# Nanobody substitutions against a Psychrobacter VRR-NUC domain-containing protein

Our target was a VRR-NUC domain-containing protein from Psychrobacter: MPAKSEDDIQISIIKWAVLQKYKGRTLDYYIVHVPNGGYRKGREGAKLKRMGVQAGYPDLILDIPKGGYHGLRIELKKPKGSVTRDNQKQRIAALIDEGYYAEVCKGFQDTTQTIKRYMAGELLITDKQGEYCD

We began with this nanobody, numbered sequentially along its chain: QVQLQESGGGLVQAGGSLRLSCAASGTTVNFPVSGWYRQAPGKQREWVAGINNKGSANYADFVKGRFTISRDNAKNTVFLQMNSLKPEDTAVYYCNRGYREDYRIVAPWGKGTQVTVSS

Backbone model:
């Protein structure tokens, strides 16, 4: 079996989110994928850029404020061998400075655990979040 | 390592006021988000109020109008002014402040300060 891609991991996270209740909906209603990859060729890529697609923006947006934070932003990575690029680091840093909870999450468990902790509004400690290959 | 120390708790009669302080030591980092939480015995810790580095404040519904969060950036301190206190405000109050290390968020907790409101 081939190793899970970031896309496969993200699909699994959304399937998990569909099962999580929040205010008469499921959590996936409040999670948005940022389509900032894959379509950079030719006329279509140029059009997406003019429409405001931002390279390096985190992959997942959770639009629920908690604990004084404006929302959660997740840069999704595979569990091993992944690298956080400079434009991704710059976006994460800027979002943290603006009062968002933004971080790199490696794999399904790290991501769903991070979402659960964020939604609980407690124990938002990130200095032990996954290992990064930077 | 950043450490947070709450102070200003104590025993007060219903209808009274207290002012809590949360001082940060160990560094002079900027805190984009600071907040107060509380935990009564046998209950989950709950968010009370938050303030960003631009001074915009938010409050939980149960404390709106009675509490005011503020910050003093020069002293790296956040405050919670608690007015019109009720017995149900009795709890340990915790400070939690988020800051950036490189491109990671770190959000330590303080040790807490006890607030007791007698009827």
């Amino acid at each position: 079996m081939p190793a899970k891609s970031e896309d496969d991991i993200q699909i699994s996270i959304i399937k998990w989110a569909v099962l999580q209740k929040y205010k008469g909906r499921t959590l996936d209603y409040y999670i948005v994928h940022v389509p900032n990859g894959g379509y950079r060729k030719g006329r279509e890529g140029a059009k997406l850029k003019r429409m405001g697609v931002q390279a390096g923006y985190p992959d997942l947006i959770l639009d629920i404020p908690k604990g004084g934070y404006h929302g959660l932003r997740i840069e999704l990575k595979k569990p091993k061998g992944s690298v956080t690029r400079d434009n991704q680091k710059q976006r994460i840093a800027a979002l943290i400075d603006e009062g968002y909870y933004a971080e790199v999450c490696k794999g399904f468990q790290d991501t769903t655990q991070t979402i659960k902790r964020y939604m609980a509004g407690e124990l938002l400690i990130t200095d032990k979040q996954g290992e990064y290959c930077d | 390592q950043v450490q947070l120390q709450e102070s200003g708790g104590g025993l007060v009669q219903a209808g009274g006021s207290l002012r809590l302080s949360c001082a940060a030591s160990g560094t002079t980092v900027n805190f984009p988000v600071s907040g107060w939480y509380r935990q009564a015995p046998g209950k989950q810790r709950e968010w009370v109020a938050g303030i960003n580095n631009k001074g915009s404040a938010n409050y939980a519904d149960f404390v709106k109008g009675r509490f005011t969060i503020s910050r003093d950036n020069a002293k790296n301190t956040v405050f919670l002014q608690m007015n019109s206190l009720k017995p149900e405000d009795t709890a340990v109050y915790y400070c939690n402040r988020g800051y950036r290390e490189d491109y990671r968020i770190v959000a330590p907790w303080g040790k807490g300060t006890q607030v007791t409101v007698s009827s």

Every structure and binding outcome here was predicted by computation, and none was checked by experiment.

## P32K and Y103G

The first trial changed P32 in the binder's CDR1, which rested against target D97, and Y103 in CDR3, which lay on target T84, K89 and I92. With these substitutions, binding was likely to be poorer than for the parent, our best design so far. No reliable pose emerged. Glycine has no side chain, so the loss of the ring's packing may have mattered.

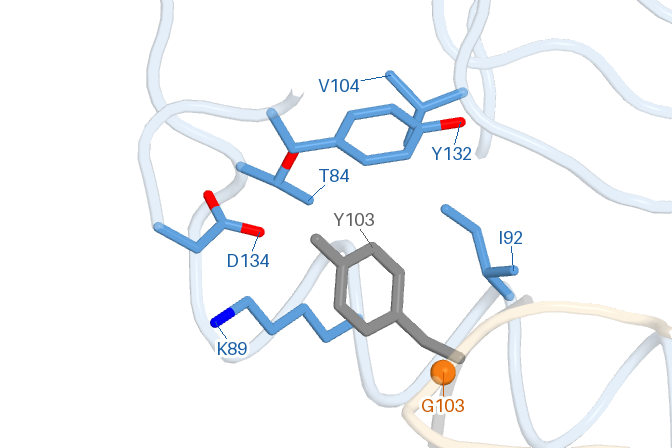
Y103G overlaid on the parent's pose, with the old side chain gray, the new residue orange and target residues, including T84, K89 and I92, blue. Each close-up shows one of several predicted models, with close polar atoms joined by dashes; a bond that most other predictions lack is treated as absent in the text.

## D102M and I105Y

In CDR3, D102 grazed target A93, while I105 nestled against target Y69, I96 and Y101. The prediction was that this variant might well bind far less avidly. Its placement was uncertain, but tyrosine could have been too bulky for the isoleucine's site.

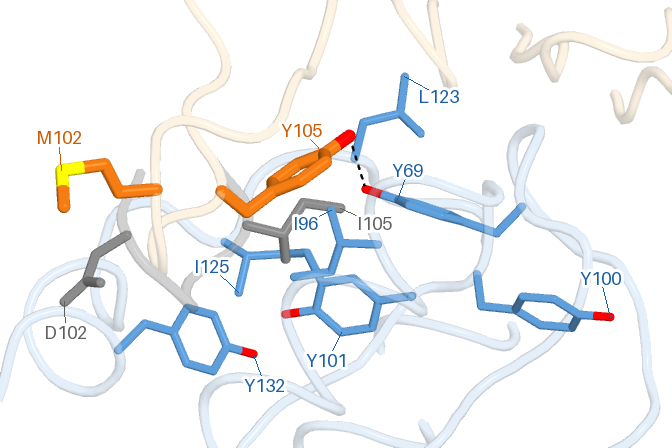
I105Y and D102M with target Y69, I96 and Y101.

## G98A and Y103N

Still in CDR3, G98 brushed target Y69, and Y103 covered target T84, K89 and I92. With both substitutions in place, the binder underperformed the parent in prediction, and no pose was trustworthy. A small, polar asparagine was perhaps a poor stand-in for the ring.

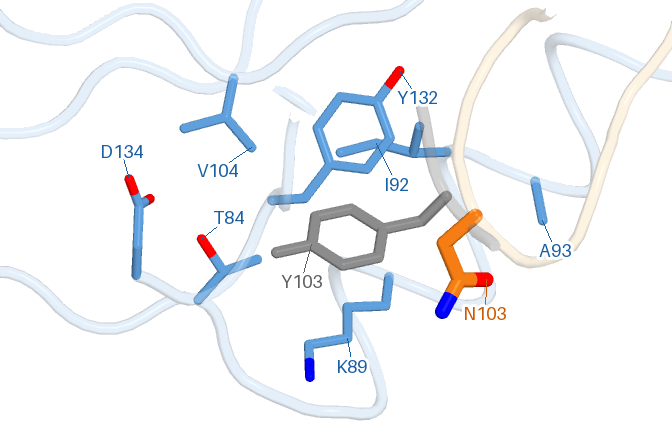
Y103N with target T84, K89 and I92.

## N52Q and N96Y

N52 in CDR2 only just reached target H70, and N96 in CDR3 had no lasting contact. Under these substitutions, predicted binding was better, and the variant became the parent.

The pose shifted. Binder Q52 lay against target H70 and hydrogen-bonded to it and to the G68 backbone, which binder N58 now bonded to as well. Binder Y96 hydrogen-bonded to the target's G67 backbone and leaned on L123. Both longer side chains plausibly bridged gaps to this glycine-rich loop, though we could not divide the credit.

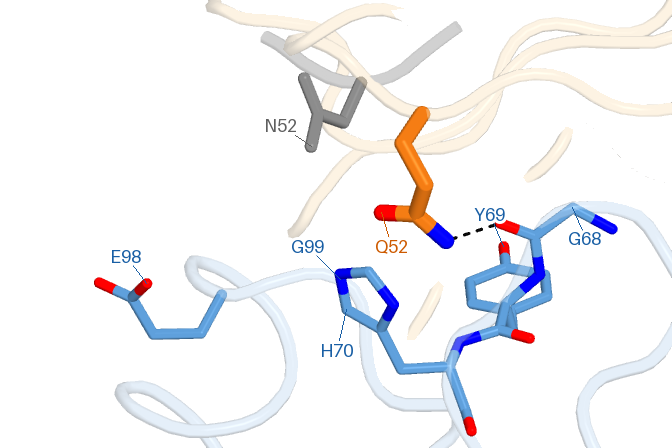
N52Q with target G68, H70 and G99.

## V33L and A107W

V33 in CDR1 sat on target G68 and Y69, and A107 in CDR3 on target L123. Were the binder to take on these substitutions, the expected result was a large loss of binding. The model found no dependable pose, and either larger side chain might have crowded the interface.

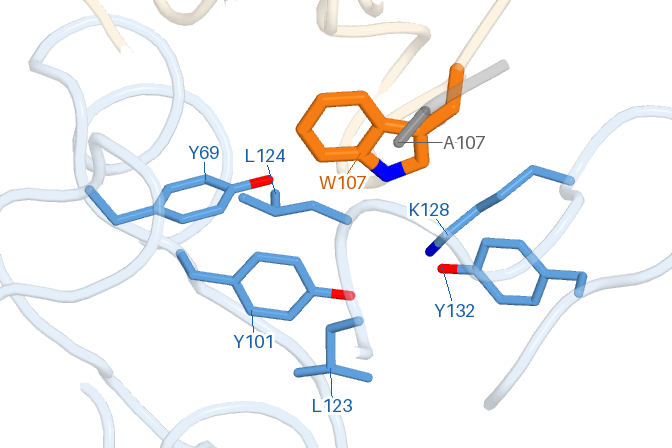
A107W with target Y69, Y101, L123 and L124.

## N58Y and E101I

N58 in CDR2 held that hydrogen bond to the target's G68 backbone, while E101 in CDR3 made no steady contact. With this pair, binding was likely to be better, and we carried both forward.

Binder Y58 spread over target P65 and G68 and hydrogen-bonded to H70. Elsewhere, binder Q52 gained a bond to the target's G99 backbone, and binder Y103 reached target V104. Tyrosine seemed to suit the loop by offering both a flat face and a hydroxyl. Binder I101 made no steady contact either, but an indirect contribution remained possible.

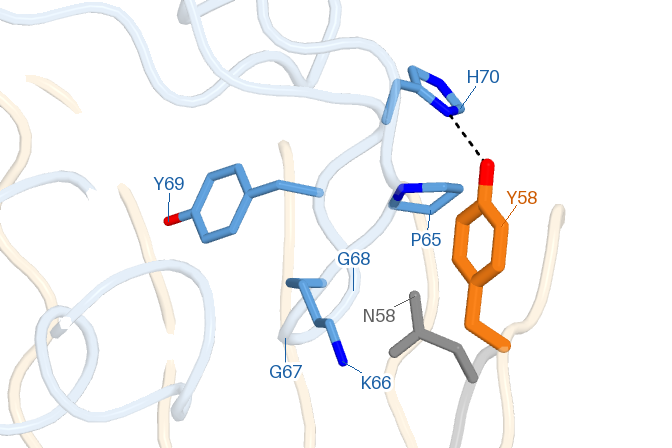
N58Y with target P65, G68 and H70.

## Y103R and P108T

In CDR3, Y103 now lay on target K89, I92 and V104, and P108 skimmed target Q129 and G130. In prediction, the variant might well bind far less avidly. It had no reliable pose. Arginine may have put unwelcome positive charge near target K89, or losing proline may have loosened the loop.

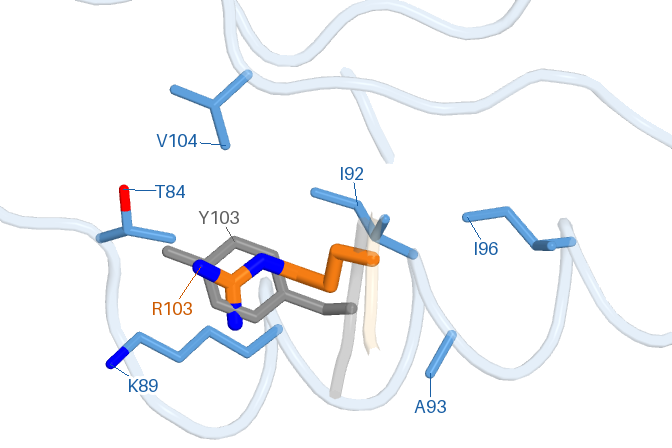
Y103R with target K89, I92 and V104.

## V33T and Y58L

Binder V33 touched target G68, Y69 and G99, while binder Y58 covered target P65 and G68 and bonded to H70. With these substitutions in place, the binder fell far behind the parent in predicted binding.

Binder T33 lost target G99, and L58 kept only target G68. Binder Q52 also lost its bond to target G99, although binder R104 picked up target Y132. The grip on the loop probably suffered, since leucine has no hydroxyl and threonine is more polar than valine.

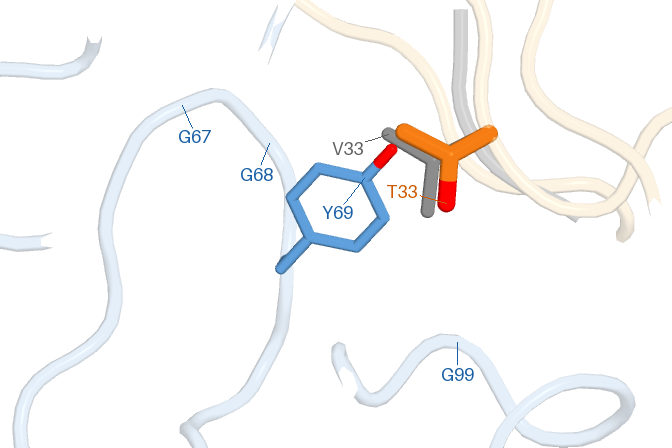
V33T with target G68, Y69 and G99.

## Y96L and P108Y

Binder Y96 bonded to the target's G67 backbone and rested on L124, while binder P108 grazed target Q129 and G130. Under these substitutions, modelled binding was much worse.

The pose moved, leaving binder L96 on target L124 and I125 and binder Y108 without steady contact. Binder P32 left target D97, and gains elsewhere included a salt bridge from binder K54 to target E98. Those gains perhaps could not replace the tyrosine's hydrogen bond.

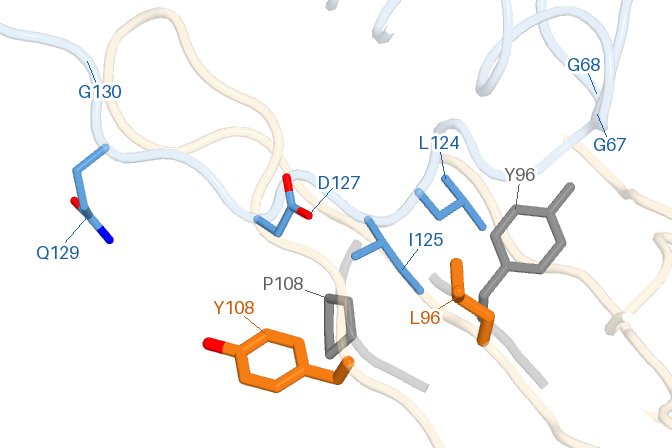
Y96L and P108Y with target G67, L124, I125 and Q129.

## P32F and Y103G

Binder P32 leaned on target D97, and binder Y103 on target K89, I92 and V104. Making these substitutions brought a large predicted loss of binding, with no credible pose. Removing the tyrosine was again a suspect, though phenylalanine's bulk could also have hurt.

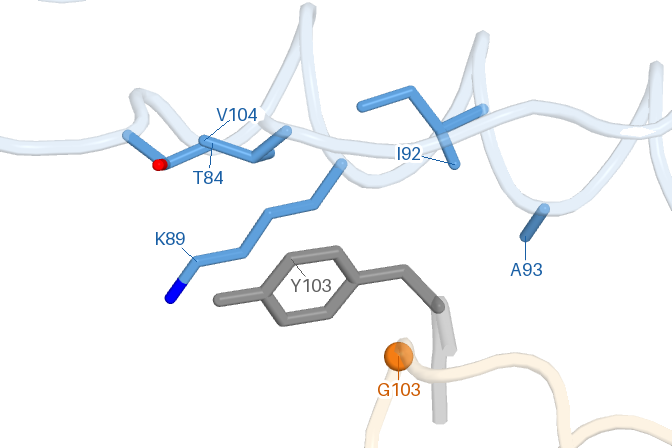
Y103G overlaid on the parent's pose, with target K89, I92 and V104.

## Y96L and I105V

Binder Y96 linked target G67 and L124, while binder I105 met target Y69, I96 and Y101. With these two changes, binding was likely to be far poorer. The pose was unresolved. Leucine could not supply the tyrosine's hydrogen bond, and valine may have underfilled the hydrophobic site.

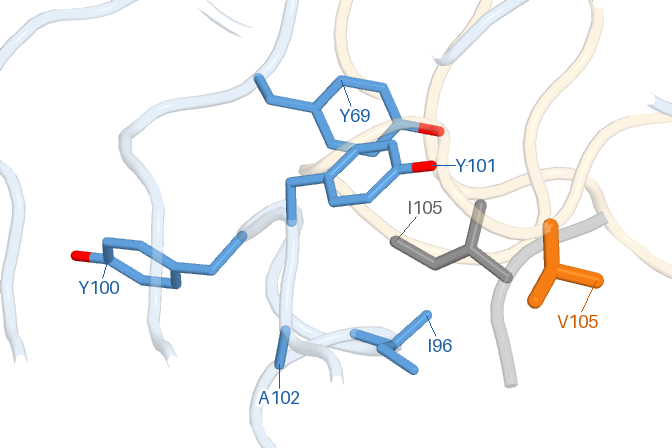
I105V overlaid on the parent's pose, with target Y69, I96 and Y101.

## V33I and I105S

Binder V33 lay against target G68, Y69 and G99, and binder I105 against target Y69, I96 and Y101. The model suggested that this variant might well bind much less avidly, and could not place it confidently. Small, polar serine seemed ill suited to those nonpolar neighbours.

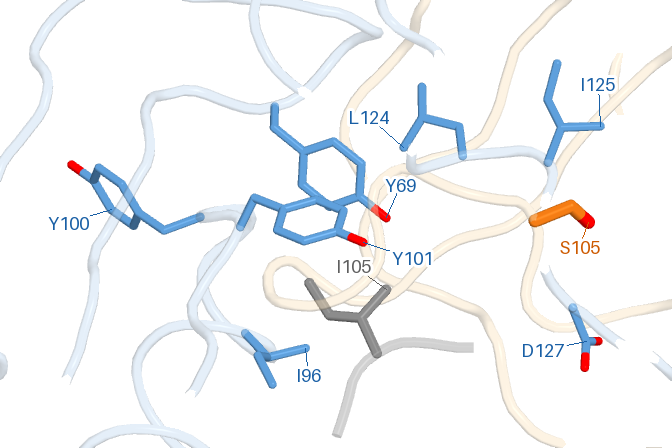
I105S overlaid on the parent's pose, with target Y69, I96 and Y101.

## P32V and G98A

Binder P32 rested on target D97, and binder G98 just touched target Y69. With these substitutions in place, the binder outperformed the parent in prediction and replaced it.

Binder V32 only brushed target Y69, I96 and D97, and A98 only brushed target Y69, which explained little. However, binder Q52 settled against target G99, and binder K54 formed a salt bridge with target E98, so the loops may have adjusted subtly. This also made Y103N the likelier problem in the earlier G98A trial.

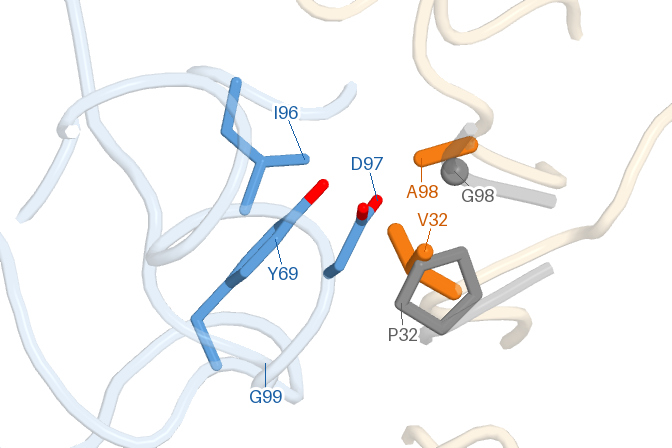
P32V and G98A with target Y69, I96 and D97.

## Q52L and Y103G

Binder Q52 hydrogen-bonded to target H70 and the G68 and G99 backbones, while binder Y103 covered target K89 and I92. Under these substitutions, predicted binding was far worse, and no pose was convincing. Leucine's side chain cannot hydrogen-bond and glycine offers little packing, so either could have been responsible.

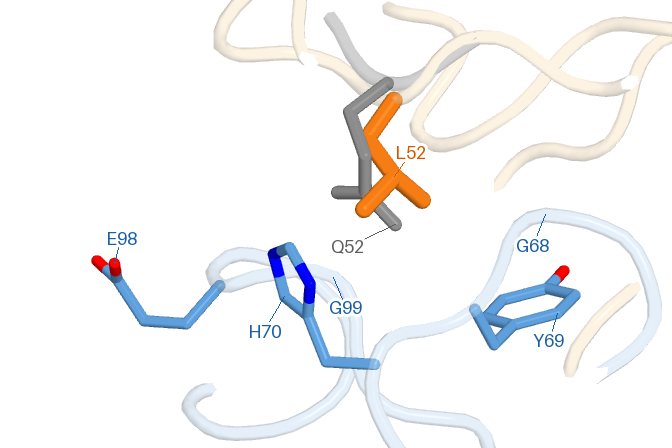
Q52L overlaid on the parent's pose, with target G68, H70 and G99.

## V33I and A107Y

Binder V33 sat on target G68 and Y69, and binder A107 on target L124. Were the binder to adopt this pair, the expected result was a loss of binding.

Binder I33 kept both contacts, while Y107 hydrogen-bonded to target Y69 and lay against it, Y101, L123 and T126. This richer packing did not explain the decline.

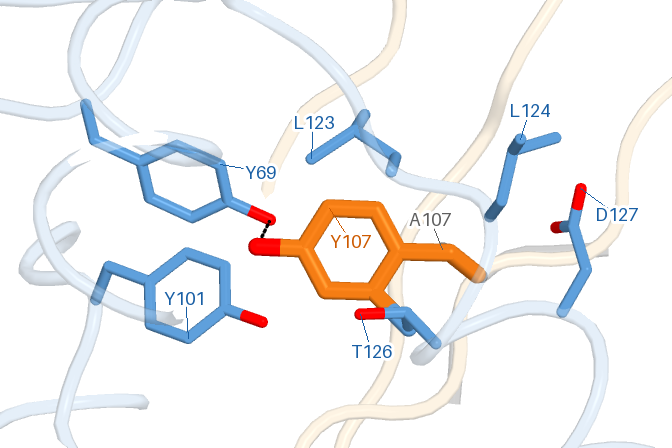
A107Y with target Y69, Y101, L123 and T126.

## S56H and I105L

S56 in CDR2 grazed target H70, and binder I105 occupied its site among target Y69, I96 and Y101. With these substitutions, binding was likely to be comparable, and we kept the parent.

Binder H56 made no steady contact, and framework residues Y37 and R45 lost target I125. Binder L105 retained all three neighbours, presumably because leucine matches isoleucine in size and hydrophobicity.

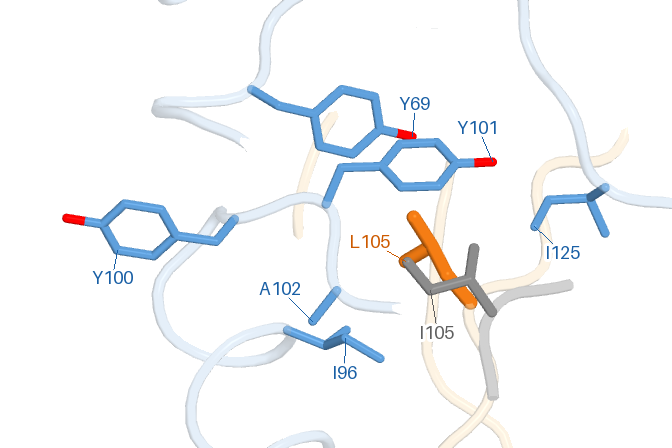
I105L with target Y69, I96 and Y101.

## V33I and I105M

Binder V33 touched target G68 and Y69, and binder I105 touched target Y69, I96 and Y101. By the prediction, this variant might well bind less avidly.

Binder M105 kept its neighbours, but I33 lost target G68, R45 lost target I125, and Y58 lost target P65. The extra bulk at binder position 33 or methionine's different shape may have disturbed the fit.

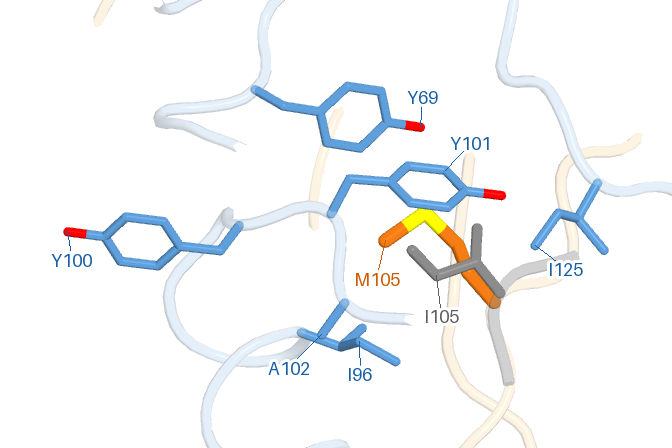
I105M with target Y69, I96 and Y101.

## R100M and A107T

R100 in CDR3 lay along target A93, I96 and D97, forming a salt bridge with D97, while binder A107 rested on target L124. With both substitutions in place, the binder trailed far behind the parent in predicted binding.

The pose shifted, and binder M100 touched only target I92 and I96. Binder T107 gained hydrogen bonds to target L123 and T126, and binder R104 formed a salt bridge with target E103. Meanwhile, binder Y37, Y58 and Y103 each lost packing. Giving up the charge pair with target D97 plausibly contributed.

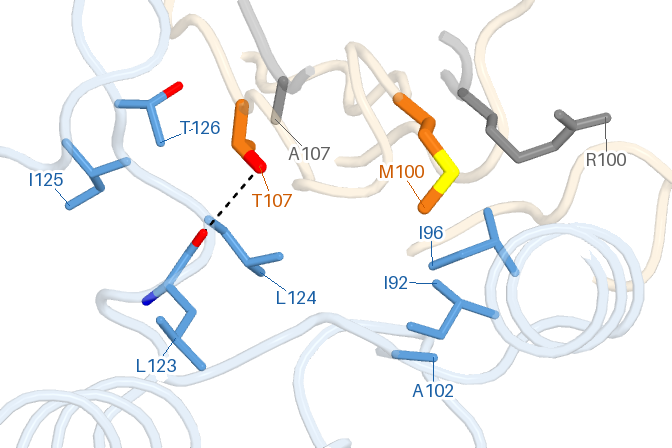
R100M and A107T with target I92, I96, L123 and T126.

## The design and what the predictions favored

The best design carried P32V, N52Q, N58Y, N96Y, G98A and E101I. Its predicted binding was far better than the starting nanobody's, with moderate confidence in the interface.

Its sequence was: QVQLQESGGGLVQAGGSLRLSCAASGTTVNFVVSGWYRQAPGKQREWVAGIQNKGSAYYADFVKGRFTISRDNAKNTVFLQMNSLKPEDTAVYYCYRAYRIDYRIVAPWGKGTQVTVSS

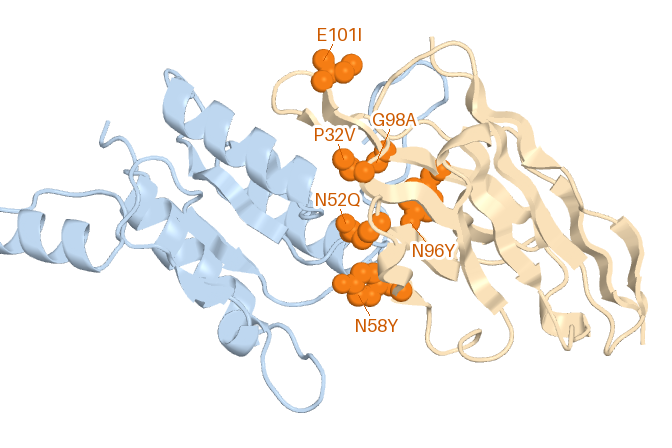
The whole final complex, with the target pale blue, the binder pale orange and side chains that differ from the start as orange spheres.

Because substitutions came in pairs, our lessons for single positions remained inferences. Against the target's loop from P65 to H70, the predictions favored side chains that both packed and hydrogen-bonded: binder Q52, Y58 and Y96. Along the target's helix, they favored binder Y103 on K89 and I92, with positive charges from binder R100 and K54 facing target D97 and E98.

The site formed by target Y69, I96 and Y101 preferred isoleucine or leucine at binder position 105. Compact binder V33 and A107 fitted against target Y69 and L124, respectively, while framework Y37, R45 and W109 gathered on target I125 and W47 met target G67.

On the binder, the predictions argued against leucine at 52, 58 or 96, against giving up Y103 or R100, against enlarging 33 or 107, and against small, polar or aromatic residues at 105.